A tyrosine in a long surface loop marks this site on the ribosomal protein S18-alanine N-acetyltransferase from Clostridia. An aspartate and an isoleucine flank it, and a neighboring hydrophobic patch centers on a tryptophan. The binder is a 67-residue miniprotein.

Target sequence: MKKDDSMTEREERRDTDHYIAQDGSFWGVREAVPADLNDLVTLDDITKPVPWGRDAIAGFIGCVPGVFVLYPSNRAGMTLGGPVGFVIARWLGDECEIMSIGVHPQYRRRGLGRMLMETVRRTTLAHGKTSWILEVREYNTPALSLYKSIGFLEVGKRRDYYIDTGEAAILMRGDTTNGDPQ

Starting binder sequence: MKLNIKRVVKNADRYYISSQSIKLLAQYKKQDEEHRKELKKALLEAYEKKGSEGALYIYNEFEKIDQ

Structure prediction before any mutation:
């Protein structure tokens, strides 16, 4: 008798955040599961100047916060397609670090990065952590604009930092209680 | 891409506590044997001469990959 994969079903039923973009389209964000790994490797390759690679990504699936995936859905919350965005985060002491975030190029400028960030913000706050941090390339104007709009503030700069270009990193910190009216 | 030895050594104490270490280790796997040796030599020298803890950490991670 083949055992039903009840653990996979339970993981797929974990807290899913539902979002509506300004254009009316519906989106879901959930924790990644092992079955998402191939899609994540593809997204990593097409969205990041220096990809992490399969093994590193796999190591964060199942961690907390870990890896979240963003995918198209309908009004009823039904999944309409595979992941088109992701975020990877970890606890760094009493803060959450955003380690990587990517949205498929054909889906950019729809607020999808903000949805991924909001899921991490809620998760971080739910674990009692009020601070989150990241580093971003100084010339990545779209990402800088997004983070500032969420309330991140520049707290430092590291010249000659990124391994591929030597581009400076802008270090930013935010407050996870910002934007939660509840 | 070919890792810049001076940049890696200069940033070692920043990389080992950041997500850059993940990218660094992934790129190290793509370096040829000669460049791997030069990277490890430079990192070990930085630890021995300047006490760079990040250099030692990264050196040890590179050693694990080469095993």
């Amino acid at each position: 008798m083949k055992k039903d994969d009840s653990m996979t079903e339970r993981e797929e039923r974990r807290d899913t955040d539902h979002y509506i973009a300004q254009d009316g389209s519906f989106w879901g964000v959930r924790e990644a599961v092992p079955a998402d790994l191939n899609d994540l490797v593809t997204l990593d390759d097409i969205t990041k100047p220096v990809p992490w690679g399969r093994d590193a990504i796999a190591g964060f699936i199942g961690c907390v916060p870990g890896v979240f995936v963003l995918y198209p859905s309908n009004r009823a919350g039904m999944t309409l397609g595979g992941p088109v965005g992701f975020v990877i985060a970890r606890w760094l002491g009493d803060e959450c670090e955003i380690m990587s975030i990517g949205v498929h190029p054909q889906y950019r400028r729809r607020g999808l990065g903000r949805m991924l960030m909001e899921t991490v913000r809620r998760t971080t706050l739910a674990h009692g952590k009020t601070s989150w941090i990241l580093e971003v390339r100084e010339y990545n104007t779209p990402a800088l604009s997004l983070y500032k709009s969420i309330g991140f503030l520049e707290v430092g700069k590291r010249r000659d930092y990124y391994i591929d270009t030597g581009e400076a990193a802008i270090l930013m910190r935010g407050d996870t209680t910002n934007g939660d009216p509840q | 891409m070919k890792l810049n030895i001076k940049r890696v050594v200069k940033n070692a104490d920043r990389y080992y506590i950041s997500s850059q270490s993940i990218k660094l280790l992934a790129q190290y796997k793509k370096q040829d044997e000669e460049h791997r040796k030069e990277l490890k030599k430079a990192l070990l020298e930085a630890y021995e001469k300047k006490g760079s803890e990040g250099a030692l950490y990264i050196y040890n991670e590179f050693e694990k990959i080469d095993q």

The binder's first helix lies along that loop, which includes the target's D160, Y161 and I163. Its second helix reaches the target's V50, W52 and F60. All structures and binding effects here are computed, and none has been checked by experiment. Each candidate is compared with the template, the best design so far, and every substitution is in the binder.

## Position 1

With M to Q at position 1, the candidate is predicted to bind more weakly. The terminal methionine rests against the target's I163 and D164, whereas glutamine finds no lasting partner. A polar amide probably covers the isoleucine less well.

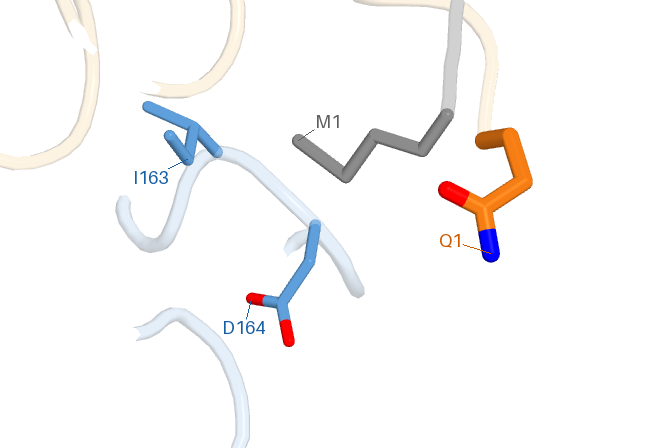
M to Q at position 1 near the target's I163 and D164, with the old side chain in gray, the new in orange and target residues in blue. Throughout, dashed lines are the polar contacts of just the one model drawn; some don't hold up in repeat predictions, and the text doesn't count them.

## Position 7

Changing R to H at position 7 lowers predicted affinity. From the first helix, arginine forms a salt bridge with the target's D160, hydrogen-bonds to the I163 backbone and lies against I163 and G166. Histidine bonds to the backbone of Y161 and Y162 instead, which apparently does not make up for the lost charge pair.

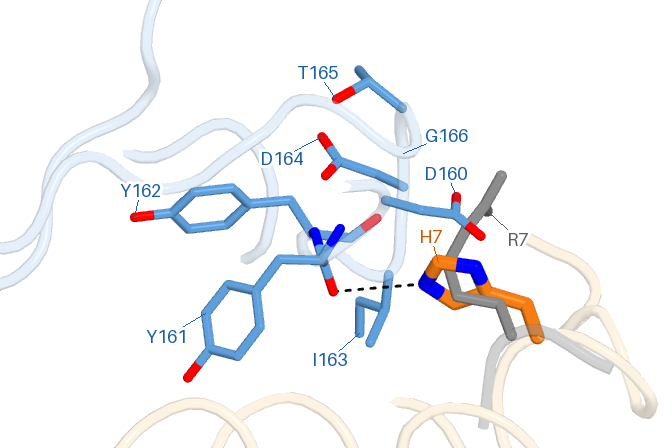
R to H at position 7, beside the target's D160 through G166.

## Positions 10, 15 and 20

This candidate combines K to F at position 10, Y to R at position 15 and Q to L at position 20, and is predicted to bind much more weakly. In the template, the lysine pairs with the target's D160, the tyrosine bonds to the Y161 backbone, and the glutamine lies against Y161 and Y162. The variant has no reliable modeled placement, so the damage cannot be traced.

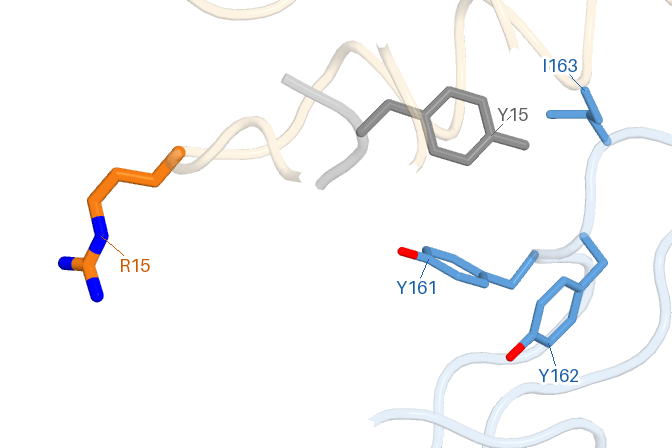
Y to R at position 15, overlaid on the template's pose near the target's Y161, Y162 and I163.

## Position 23

With K to E at position 23, the candidate is predicted to bind more tightly. This second-helix lysine touches the target's V50 and W52 but sits near the positive R137. Glutamate keeps only the V50 contact, yet removes that repulsion, a likely source of the gain. The binder's S18 also gains a hydrogen bond to the target's E135. This candidate becomes the template.

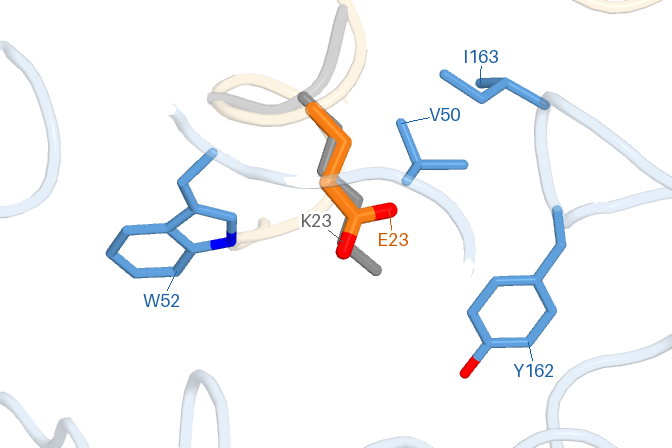
K to E at position 23, with the target's V50, W52, Y162 and I163.

## Position 7 again

Predicted affinity falls sharply with R to S at position 7. Serine makes no stable target contact, giving up the D160 salt bridge, the backbone bond and the packing. It seems too short to reach the loop.

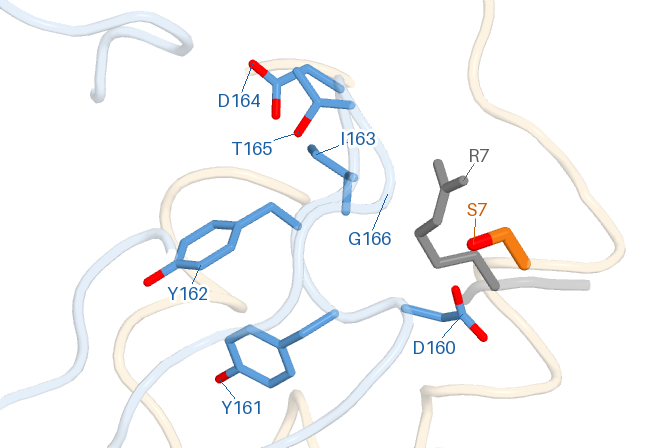
R to S at position 7, beside the target's D160 through G166.

## Positions 3, 7 and 15

Together, L to M at position 3, R to Y at position 7 and Y to F at position 15 give much lower predicted affinity. The leucine had touched the target's I163, tyrosine lacks arginine's charge, and phenylalanine has no hydroxyl to offer the Y161 backbone. The modeled binding arrangement is uncertain, leaving these explanations tentative.

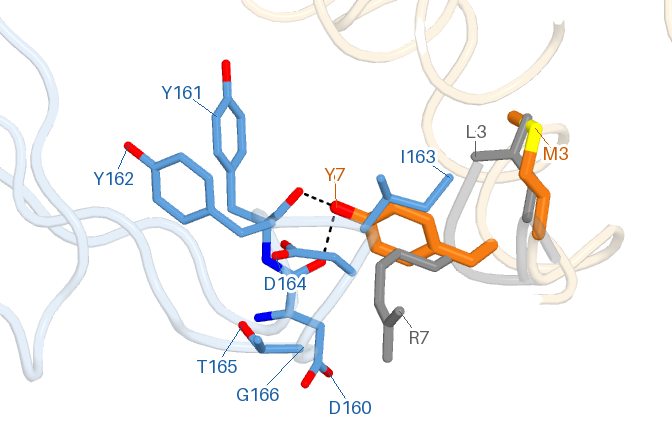
R to Y at position 7 and L to M at position 3, near the target's D160 through G166.

## Positions 14 and 17

Pairing R to A at position 14 with I to G at position 17 raises predicted affinity. Alanine still touches the target's R158, without placing a second positive charge beside it. Glycine, in the loop between the helices, preserves the backbone hydrogen bond to the target's R90. Relief of repulsion is plausible, although neither substitution is tried alone. Both enter the template.

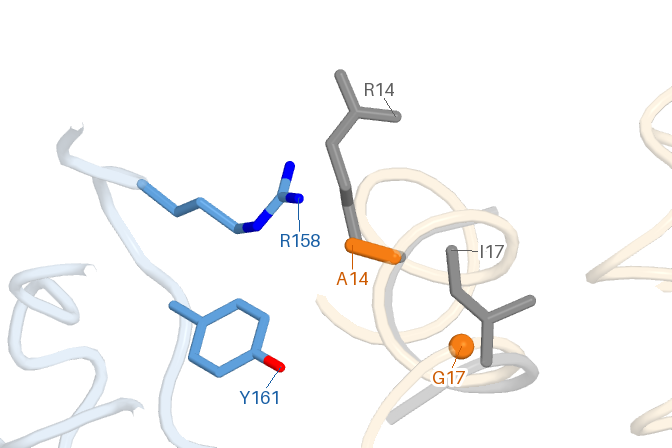
R to A at position 14 and I to G at position 17, with the target's R158 and Y161.

## Positions 7, 11 and 23

A candidate carrying R to L at position 7, N to R at position 11 and E to R at position 23 is predicted to bind far more weakly. Leucine retains some packing but neither polar interaction. R11 loses asparagine's bond to the target's D160 backbone and approaches R158. R23 gains contacts with the target's W52 and M99 backbone but sits near K48. Lost bonds and new repulsion may both contribute.

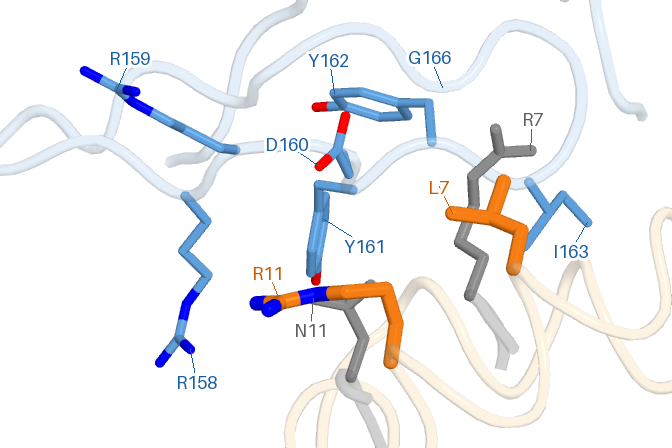
R to L at position 7 and N to R at position 11, along the target's R158 through I163.

## Positions 11, 23 and 24

Predicted affinity is much lower with N to T at position 11, E to Q at position 23 and L to Y at position 24. Threonine stays against the target's Y161 but loses the D160 backbone bond. Glutamine keeps the V50 contact without the negative charge. Tyrosine presses on I163, while the binder's Q20 loses its packing there and on Y162, perhaps through crowding. The separate effects are unresolved.

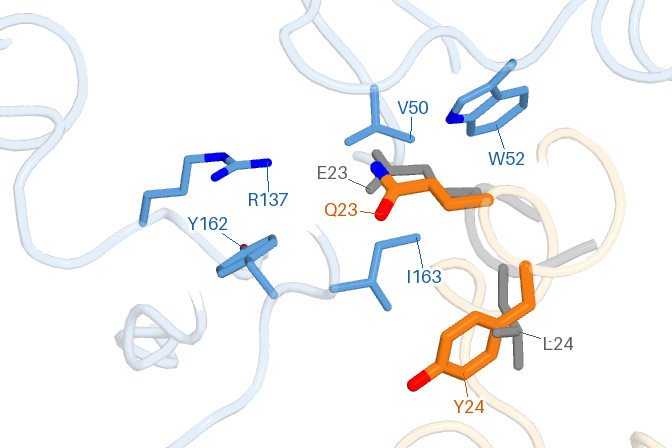
E to Q at position 23 and L to Y at position 24, near the target's V50, W52, R137 and I163.

## Positions 7, 15 and 19

With R to E at position 7, Y to H at position 15 and S to D at position 19, the binder is predicted to bind much more weakly. Glutamate reverses the charge that paired with the target's D160, histidine shortens the side chain that reached Y161, and aspartate adds charge where serine met M99. No dependable pose emerges to show which matters.

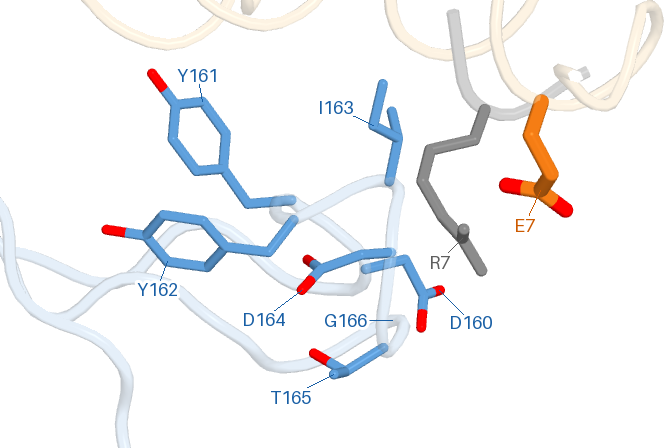
R to E at position 7, beside the target's D160 through G166.

## Positions 10 and 22

Combining K to E at position 10 with I to L at position 22 lowers predicted affinity. The lysine only grazes the target's D160 in this template, but glutamate brings a like charge close to it. Leucine keeps isoleucine's contacts with W52 and F60. Repulsion is the more visible explanation, though a poorer hydrophobic fit remains possible.

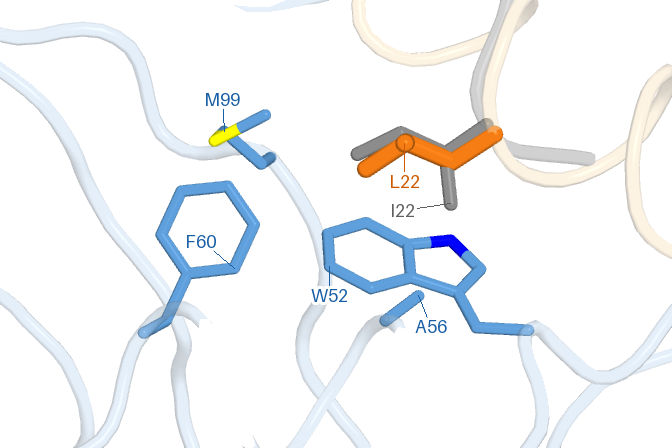
I to L at position 22, among the target's W52, A56, F60 and M99.

## Position 24

Predicted affinity is essentially unchanged by L to V at position 24. Valine rests on the target's I163, which leucine only brushed, while the binder's Q20 loses its packing there. The changes may cancel, and the template keeps leucine.

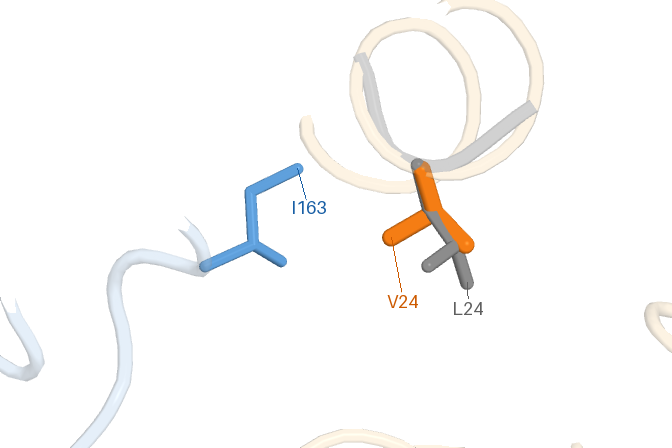
L to V at position 24, next to the target's I163.

## Positions 21, 27 and 37

With S to G at position 21, Q to V at position 27 and K to E at position 37, the candidate is predicted to bind more tightly. Valine drops glutamine's contact with the target's V50 but stays on I163, a suitable nonpolar partner. Positions 21 and 37 make no persistent target contact before or after. The binder's S19 gains a hydrogen bond to W52, while S18 loses one to Y161. These contacts single out no cause, and all three substitutions join the template.

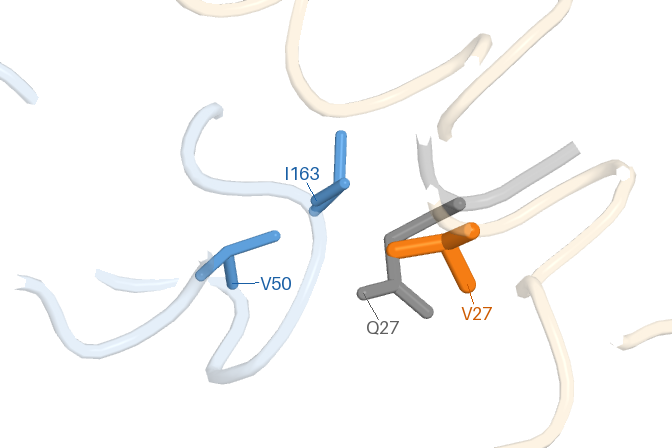
Q to V at position 27, with the target's V50 and I163.

## Positions 17, 20 and 23

Predicted affinity drops steeply with G to A at position 17, Q to R at position 20 and E to I at position 23. Alanine loses the backbone bond to the target's R90. Arginine gains a salt bridge with E135 but gives up glutamine's bond to the I163 backbone. Isoleucine adds packing on W52 and I163, while the binder's S19 loses its W52 bond. The new contacts apparently fail to offset the losses.

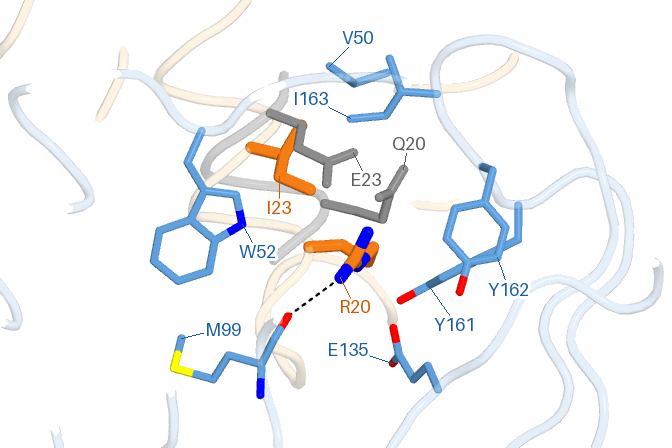
Q to R at position 20 and E to I at position 23, near the target's V50, W52, E135 and Y161 through I163.

## Positions 7, 20 and 26

The candidate with R to D at position 7, Q to M at position 20 and A to K at position 26 is predicted to bind far more weakly. Aspartate turns attraction to the target's D160 into repulsion, even though the binder's K10 now pairs with D160. Methionine packs against the loop without glutamine's backbone bond, and lysine, like alanine, only skims P51 and W52. The charge reversal is a likely contributor.

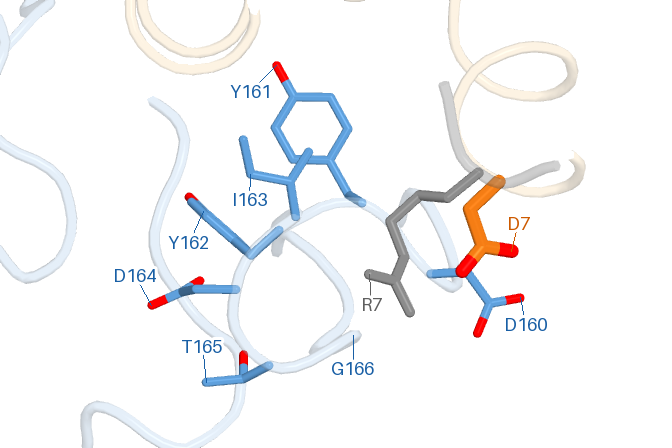
R to D at position 7, beside the target's D160 through G166.

## What the predictions favor

The best design is the template carrying A14, G17, G21, E23, V27 and E37. It has a confidently modeled interface and is predicted to bind much more tightly than the start.

Final binder sequence: MKLNIKRVVKNADAYYGSSQGIELLAVYKKQDEEHREELKKALLEAYEKKGSEGALYIYNEFEKIDQ

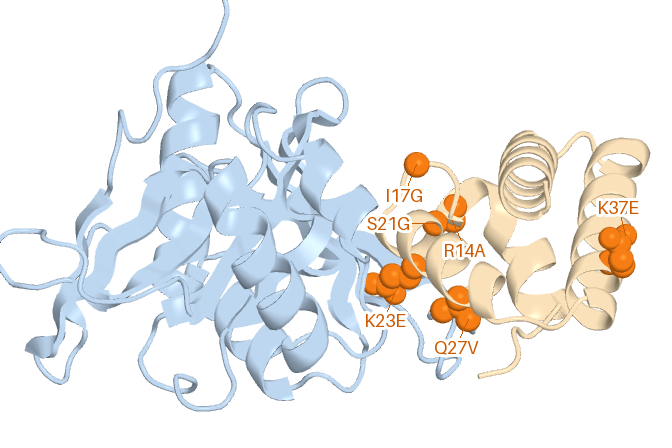
The final complex, with the target in pale blue, the binder in pale orange and side chains that differ from the start as orange spheres.

The predictions favor arginine at binder position 7, long enough to pair with the target's D160 and bond to the loop backbone. The binder's N11, Y15 and Q20 also hydrogen-bond to that backbone and appear worth keeping, although they are changed only in combinations. Nonpolar side chains suit the rest: M1, L3 and V27 against the target's I163, and I22 against W52 and F60.

The models also favor glutamate over lysine at position 23 and, as a pair, alanine at 14 and glycine at 17. They argue against positive charge near the target's R137 and R158, negative charge near D160, and trading backbone hydrogen bonds for extra packing.